Redesigning an antibody Fv against ThiS

The starting design is an antibody Fv modelled against a helix and the neighbouring strands of ThiS, a thiamine biosynthesis protein from Methanobrevibacter arboriphilus.

Target sequence: MSFTLIFENKKEDKELTEEICVQDVLNDLDVSIESTVVKKNGEIVEEEAIIKEGDEVQIIQIVYGG

Starting design: VH: QVQLVQSGAEVKKPGASVKVSCKASGYTFTNHDINWVRQAPGQGLEWMGLIRILYDTTNYAQKLQGRVTMTTDTSTSTAYMELRSLRSDDTAVYYCARSNYPRILDYWGQGTLVTVSS VL: DIQMTQSPSSLSASVGDRVTITCKASQNIHYYLGWYQQKPGKAPKRLIYSASKLDSGVPSRFSGSGSGTEFTLTISNLQPEDFATYYCQQGYHSSLTFGQGTKLEIK

Predicted structure:
């Protein structure tokens, strides 16, 4: 079982052995929800969203201000 | 069938360097970070650092910064940890371990004893 | 870095007993805590991840609880194979830290 992770212009299949949420992925990547937009299957989601087999999770880092 | 198999025991003198290898099998090597943890005789576990293989980035324990280098060879699915300027208090069993969500170490190598003595 | 403090450092118990080991974090680590068992001469083995979730193949007499800064590993109906050293480990901060360990000995 796997899901697809897209982060920093890299796409990889990640193992999905148990129920995890977006926050678990963000923690693993050492990024915060406040500094990112997360899309699951093209839809913006919150950190509590559950990741299921076959999902595509894209994590986009936000640049504020400037 | 995930396995992490480490290189054999080493005896070193103070001031030398050691490079321990960790060959991974049974999973896609770039999908997981490799951590290094050591344990001095009779002591607890000490995290040394990790390498994020897919991103080719490292994070080292602050007390080891400047003395440790972690690398990989993706063609052989092998991680390496090099510790330089060895001292007697670096005598320990050195483990490689794979991270899984959420950053908990799920599979461990068998350990490599490094003895540093005069 | 986040300090992880286990108590007790050691304890003696009999087969069939219920034992409790605690782990305290110096700051909020939410549920990002693992528990490991280590027997002499062996690598640590993961028992629990995410504070309370049992790893595959771990007997149900092991349980974990807690969140934030205080966590507990409980072993019910203690078996001969459970006499080992136990470690907690936080995975919240990218610089991982372990508790100092708890040695569980046969009485």
């Amino acid at each position: 079982m796997s899901f697809t992770l897209i982060f920093e212009n890299k796409k990889e299949d990640k193992e999905l052995t148990e129920e995890i949420c977006v926050q678990d992925v963000l923690n693993d990547l050492d990024v915060s929800i406040e500094s990112t937009v997360v899309k699951k299957n093209g839809e913006i989601v919150e950190e509590e969203a559950i990741i299921k087999e076959g999902d595509e999770v894209q994590i986009i880092q936000i640049v504020y201000g400037g | 069938q995930v396995q992490l198999v480490q290189s054999g025991a080493e005896v070193k003198k103070p001031g030398a360097s050691v490079k321990v290898s960790c060959k991974a099998s049974g999973y896609t090597f770039t999908n997981h970070d490799i951590n290094w943890v050591r344990q001095a005789p009779g002591q607890g576990l000490e995290w040394m650092g990790l390498i994020r293989i897919l991103y080719d980035t490292t994070n080292y324990a602050q007390k080891l910064q400047g003395r440790v280098t972690m690398t990989t060879d993706t063609s052989t699915s092998t991680a390496y940890m090099e510790l330089r300027s060895l001292r007697s208090d670096d005598t320990a069993v050195y483990y490689c371990a794979r991270s899984n969500y959420p950053r908990i170490l799920d599979y461990w190598g068998q350990g490599t004893l490094v003895t540093v003595s005069s | 870095d986040i300090q992880m403090t286990q108590s007790p450092s050691s304890l003696s118990a009999s087969v069939g007993d219920r034992v409790t080991i605690t782990c305290k974090a110096s700051q909020n680590i939410h549920y990002y805590l693992g528990w490991y068992q280590q027997k002499p001469g062996k690598a640590p083995k993961r028992l629990i991840y995410s504070a309370s979730k049992l790893d595959s193949g771990v007997p149900s007499r092991f349980s974990g609880s807690g969140s934030g800064t205080e966590f507990t590993l409980t072993i019910s109906n203690l078996q001969p194979e459970d006499f080992a050293t136990y470690y907690c480990q936080q995975g919240y901060h990218s610089s991982l830290t372990f508790g100092q360990g708890t040695k569980l000995e046969i009485k």

Numbering is sequential along each chain, and binder residues are marked heavy or light. The heavy chain spans the strands and helix, with heavy Y101 lying between them. The light chain meets target D24 and N27 on the helix and target E18 in a loop. All structures and effects of substitutions here come from computer prediction, not measurement.

1. What does heavy Y101V do in CDR-H3? It is predicted to strengthen binding. The tyrosine lies against target F3, K14, I20, V25 and D28, while the smaller valine touches I20, D24 and D28. The contacts do not explain why this reduced footprint helps. The variant becomes the working design.

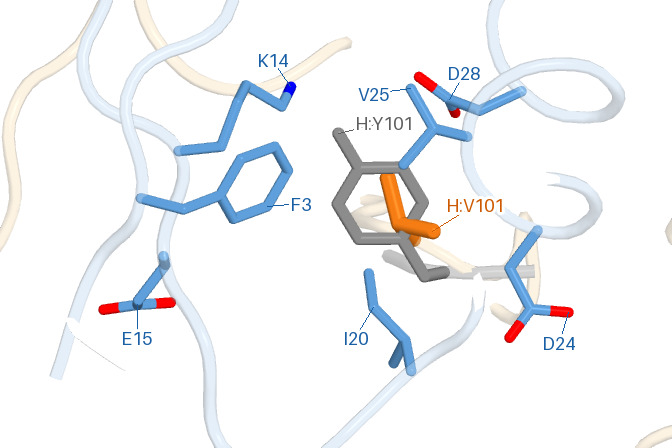
Heavy Y101V is shown with the old side chain gray, the new one orange, and target F3, K14, E15, I20, D24, V25 and D28 blue. In every panel, a dashed line is a polar contact in that particular model; some don't hold up in repeat predictions, and the text doesn't count them.

2. How does light Y32L/S94Y, in CDR-L1 and CDR-L3, fare? Computed binding goes down sharply. Beforehand, light Y32 hydrogen-bonds to target D24 and rests against D24 and N27, while light S94 only grazes target D30. The variant cannot be placed reliably on the target and is dropped. Leucine cannot supply the tyrosine's hydrogen bond, but either substitution could be responsible.

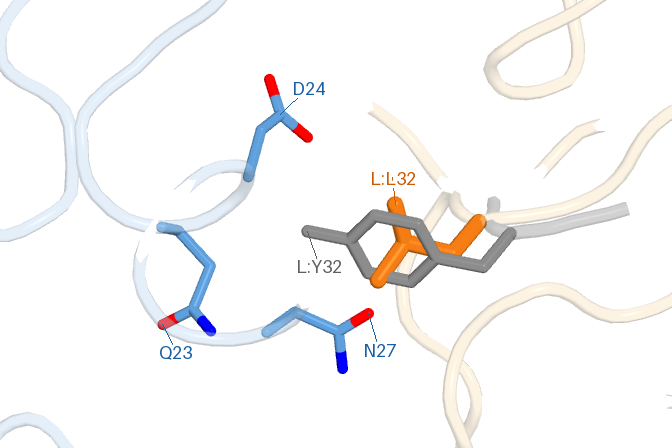
Light Y32L is shown with target Q23, D24 and N27.

3. Does light Y92R in CDR-L3 make a difference? Predicted binding stays about the same. The tyrosine brushes target N27, and the arginine makes similarly marginal contact with target Q23 and N27. Neither seems to contribute much, and the working design keeps its tyrosine.

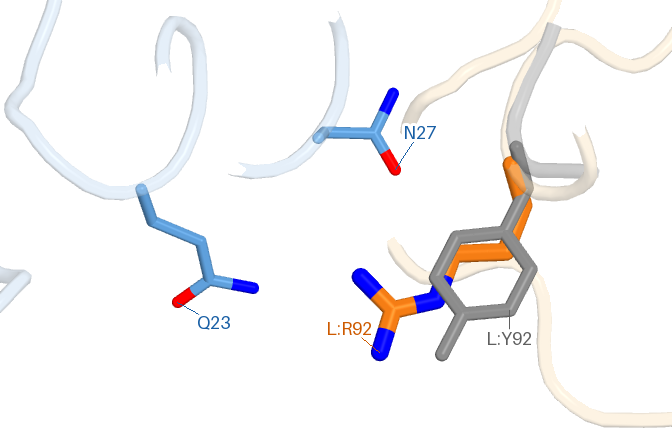
Light Y92R appears beside target Q23 and N27.

4. What follows from heavy D33A/light H93W, in CDR-H1 and CDR-L3? The pair is expected to enhance affinity greatly, and both are carried forward. Heavy D33 sits near target D28, another negative charge, whereas alanine is neutral and makes no lasting contact. Light H93 has no consistent partner, but the tryptophan lies against target D30, V31 and S32, and its backbone hydrogen-bonds to N27. Heavy Y55 also gains contact with target E8, and heavy N59 a hydrogen bond to target D30. Relieved repulsion and added packing may both help, though their shares cannot be separated.

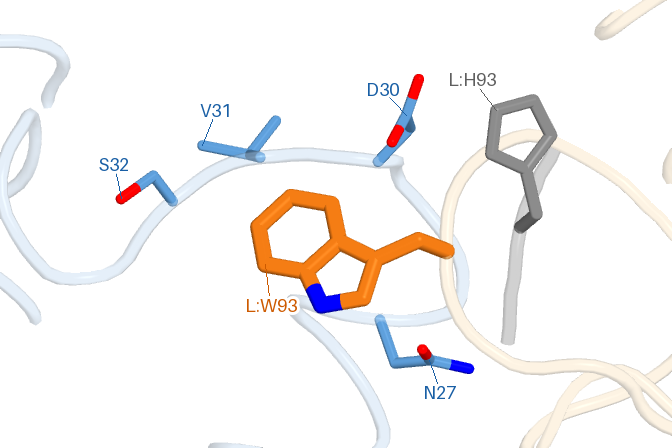
Light H93W is drawn with target N27, D30, V31 and S32.

5. How does CDR-H1 respond to heavy N31R? The substitution is predicted to weaken binding and is set aside. Arginine preserves the asparagine's hydrogen bonds with target D13 and K14, adding packing and a salt bridge at D13. Elsewhere, heavy N100 loses a hydrogen bond to target E15. A larger side chain may fit poorly along this strand, even with a matching charge.

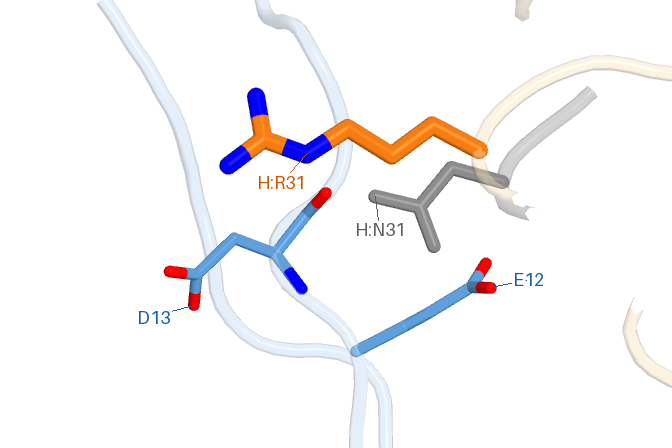
Heavy N31R is shown next to target E12 and D13.

6. What about heavy L54E in CDR-H2? Computed binding goes down, so leucine stays. Both side chains rest against target K10 and E12, but glutamate brings a negative charge close to E12. That repulsion probably outweighs any benefit from a new hydrogen bond between light Y49 and target E18.

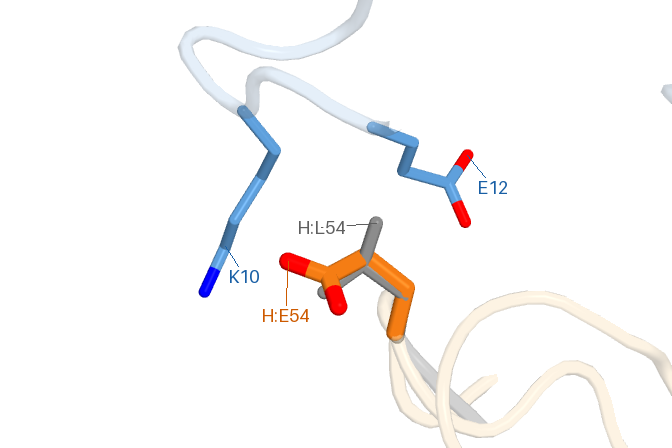
Heavy L54E appears with target K10 and E12.

7. What happens with heavy R52V in the same loop? It is expected to reduce affinity severely and is not kept. The arginine hydrogen-bonds to the backbone of target D28 and leans on L29, at the end of the helix. With valine, the prediction settles on no dependable arrangement. A short nonpolar side chain cannot make that bond, which may explain the loss.

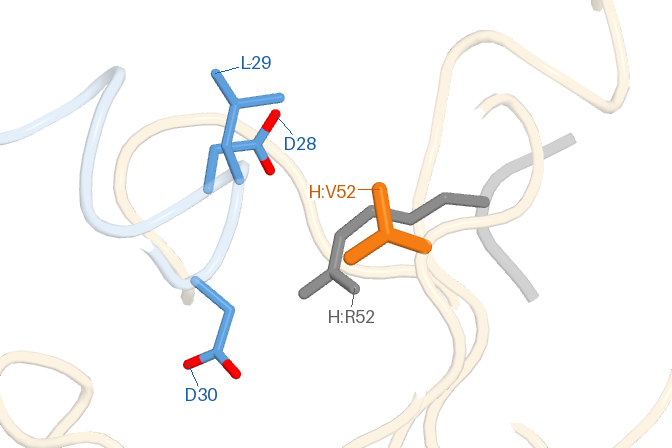
Heavy R52V is drawn with target D28, L29 and D30.

8. What does heavy V101Y, restoring the original CDR-H3 residue, do now? Computed binding goes up, and tyrosine rejoins the working design. It keeps the valine's current contacts with target I20, D24, V25 and D28 and also reaches F3, K14 and L16. Light Y49 gains a hydrogen bond to target E18, although heavy R98 and N100 lose their bonds to target E15, and heavy R103 its bond to the target D28 backbone. The preference seen in variant 1 has reversed. Since heavy D33A/light H93W arrived in between, the value of this broader packing appears to depend on the surrounding interface.

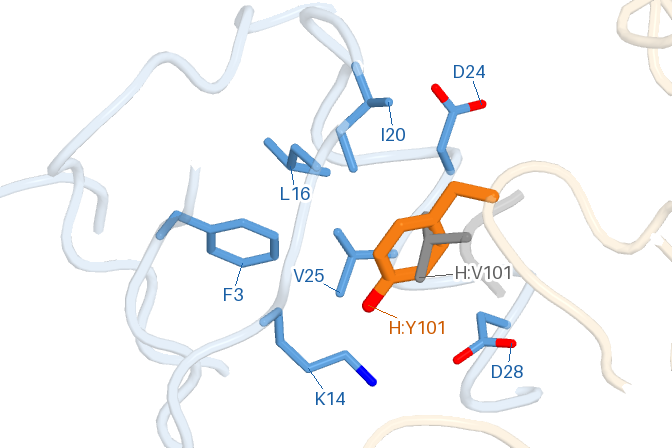
Heavy V101Y is shown among target F3, K14, L16, I20, D24, V25 and D28.

9. Does light Y31H in CDR-L1 matter? Expected affinity is essentially unchanged, and tyrosine is retained. Histidine keeps the hydrogen bond to target D24 but loses the packing there. Light Y32 gains a bond to the target Q23 backbone, and light W93 trades contact with target S32 for L26 and N27. The preserved hydrogen bond may be why either ring serves.

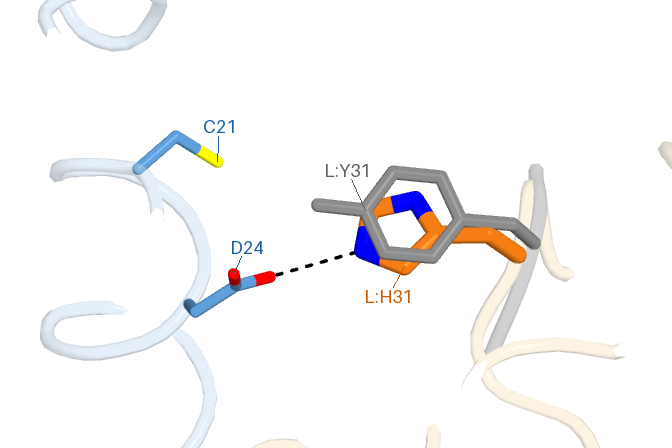
Light Y31H appears beside target C21 and D24.

10. How does heavy N31Y fare in CDR-H1? It is predicted to weaken binding greatly, so asparagine stays. Tyrosine keeps the bond from its own backbone to target K14, but replaces hydrogen bonds to target E12 and the D13 backbone with packing alone. Together with variant 5, this suggests that the strand suits a compact polar partner.

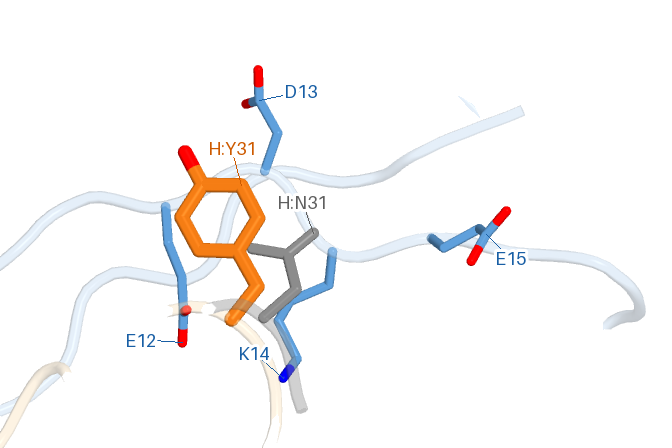
Heavy N31Y is drawn with target E12, D13, K14 and E15.

11. What is the effect of heavy Y101R in CDR-H3? Computed binding falls steeply, and the variant is discarded. Arginine still touches target I20, D24 and D28 and bonds to the E15 backbone, but gives up packing with F3, K14, L16 and V25. Nearby, heavy R103 exchanges its hydrogen bond to target N27 for packing against N27 and D30. Likely causes are the lost hydrophobic contact and the new positive charge close to target K14.

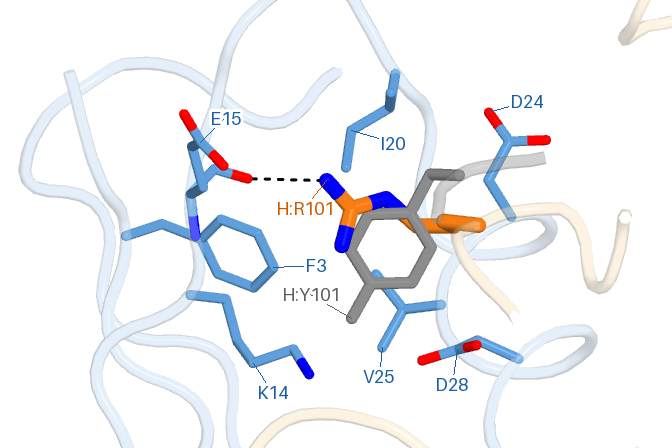
Heavy Y101R is shown among target F3, K14, E15, I20, D24, V25 and D28.

12. Where does heavy N100L/light K53R, in CDR-H3 and CDR-L2, lead? The pair is expected to reduce affinity, and neither is adopted. Heavy N100 has no persistent target contact at this stage, and leucine only skims target K14 and D28. Light R53 retains the lysine's salt bridge to target E18 and adds packing there. These contacts neither explain the decline nor assign it to one substitution.

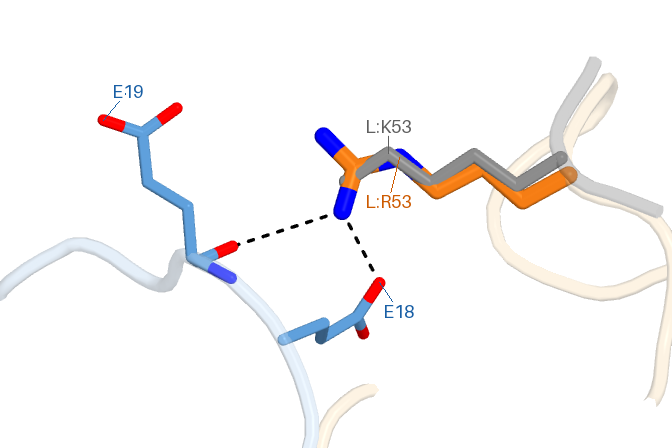
Light K53R appears with target E18 and E19.

13. What does heavy R52F do in CDR-H2? Predicted binding becomes much weaker, so arginine remains. As with valine, no trustworthy placement on the target emerges. Phenylalanine offers bulk that might cover target L29, but cannot donate the arginine's hydrogen bond to the D28 backbone. Both results suggest that this helix end favors a long, positively charged donor.

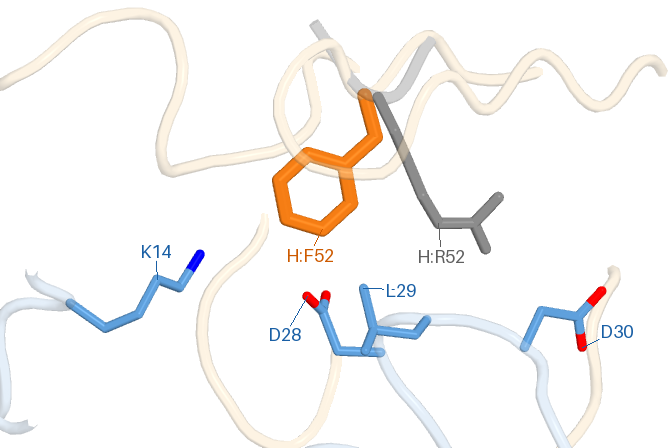
Heavy R52F, laid onto the earlier design's pose, is shown with target K14, D28, L29 and D30.

14. And what of light Y49R, in the framework? It is predicted to strengthen binding and enters the working design. The tyrosine's hydrogen bond and packing with target E18 give way to a salt bridge, a charge pairing that plausibly accounts for the gain. Meanwhile, light Y32 gains a hydrogen bond to target Q23, light W93 shifts from target S32 to L26 and N27, and heavy R103 loses its packing against target D28.

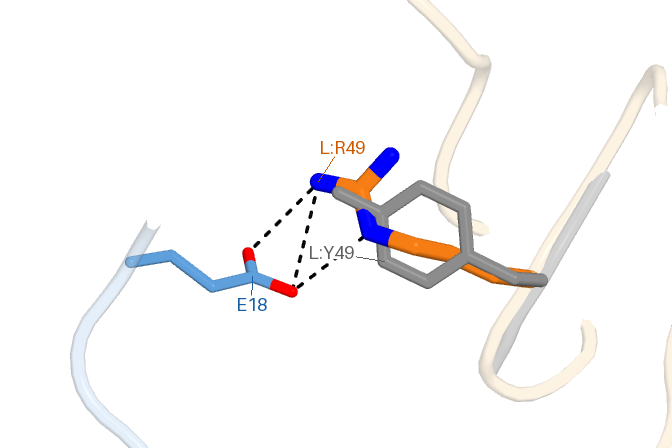
Light Y49R is drawn beside target E18.

15. How does heavy Y101Q fare in CDR-H3? Computed binding goes down, and tyrosine stays. Glutamine holds on to target F3, I20 and D28 but no longer covers K14, D24 or V25. Heavy P102 and R103 gain contacts on the helix, while light Y32 and W93 lose hydrogen bonds to target Q23 and N27, respectively. In this background, the slimmer polar side chain probably fills the site less well than the ring.

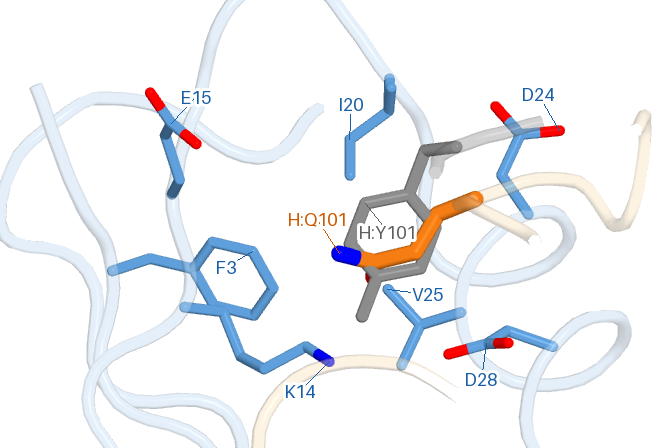
Heavy Y101Q is shown with target F3, K14, E15, I20, D24, V25 and D28.

The best design overall is variant 14, which differs from the start by heavy D33A/light Y49R/light H93W. It is predicted to bind far more strongly than the starting design, and its interface is modelled with confidence.

Final design: VH: QVQLVQSGAEVKKPGASVKVSCKASGYTFTNHAINWVRQAPGQGLEWMGLIRILYDTTNYAQKLQGRVTMTTDTSTSTAYMELRSLRSDDTAVYYCARSNYPRILDYWGQGTLVTVSS VL: DIQMTQSPSSLSASVGDRVTITCKASQNIHYYLGWYQQKPGKAPKRLIRSASKLDSGVPSRFSGSGSGTEFTLTISNLQPEDFATYYCQQGYWSSLTFGQGTKLEIK

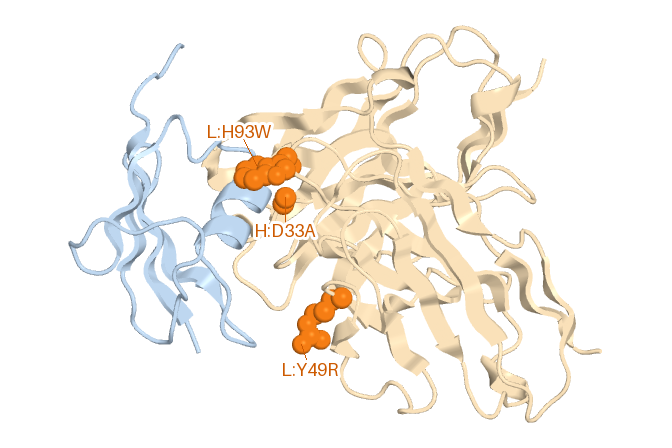
The whole final complex is shown with the target pale blue, the binder pale orange, and side chains that differ from the start as orange spheres.

The predictions favor a binder that packs between the target's strands and helix while complementing the acidic residues around them. At heavy 101 they favor tyrosine once heavy D33A/light H93W is present, although valine does better before that. They also favor arginine at heavy 52 for the backbone at the helix end, compact asparagine at heavy 31 along the strand, and leucine over glutamate at heavy 54. Alanine at heavy 33 and tryptophan at light 93 are supported as a pair.

On the light chain, target E18 is best served in these models by arginine at 49 alongside lysine at 53, and target D24 by hydrogen-bonding rings at 31 and 32, though light 32 is never changed alone. Light 31 tolerates histidine, and light 92 arginine. The predictions argue against nonpolar replacements at heavy 52, bulky side chains at heavy 31, negative charge beside target E12 and possibly D28, and positive charge beside target K14.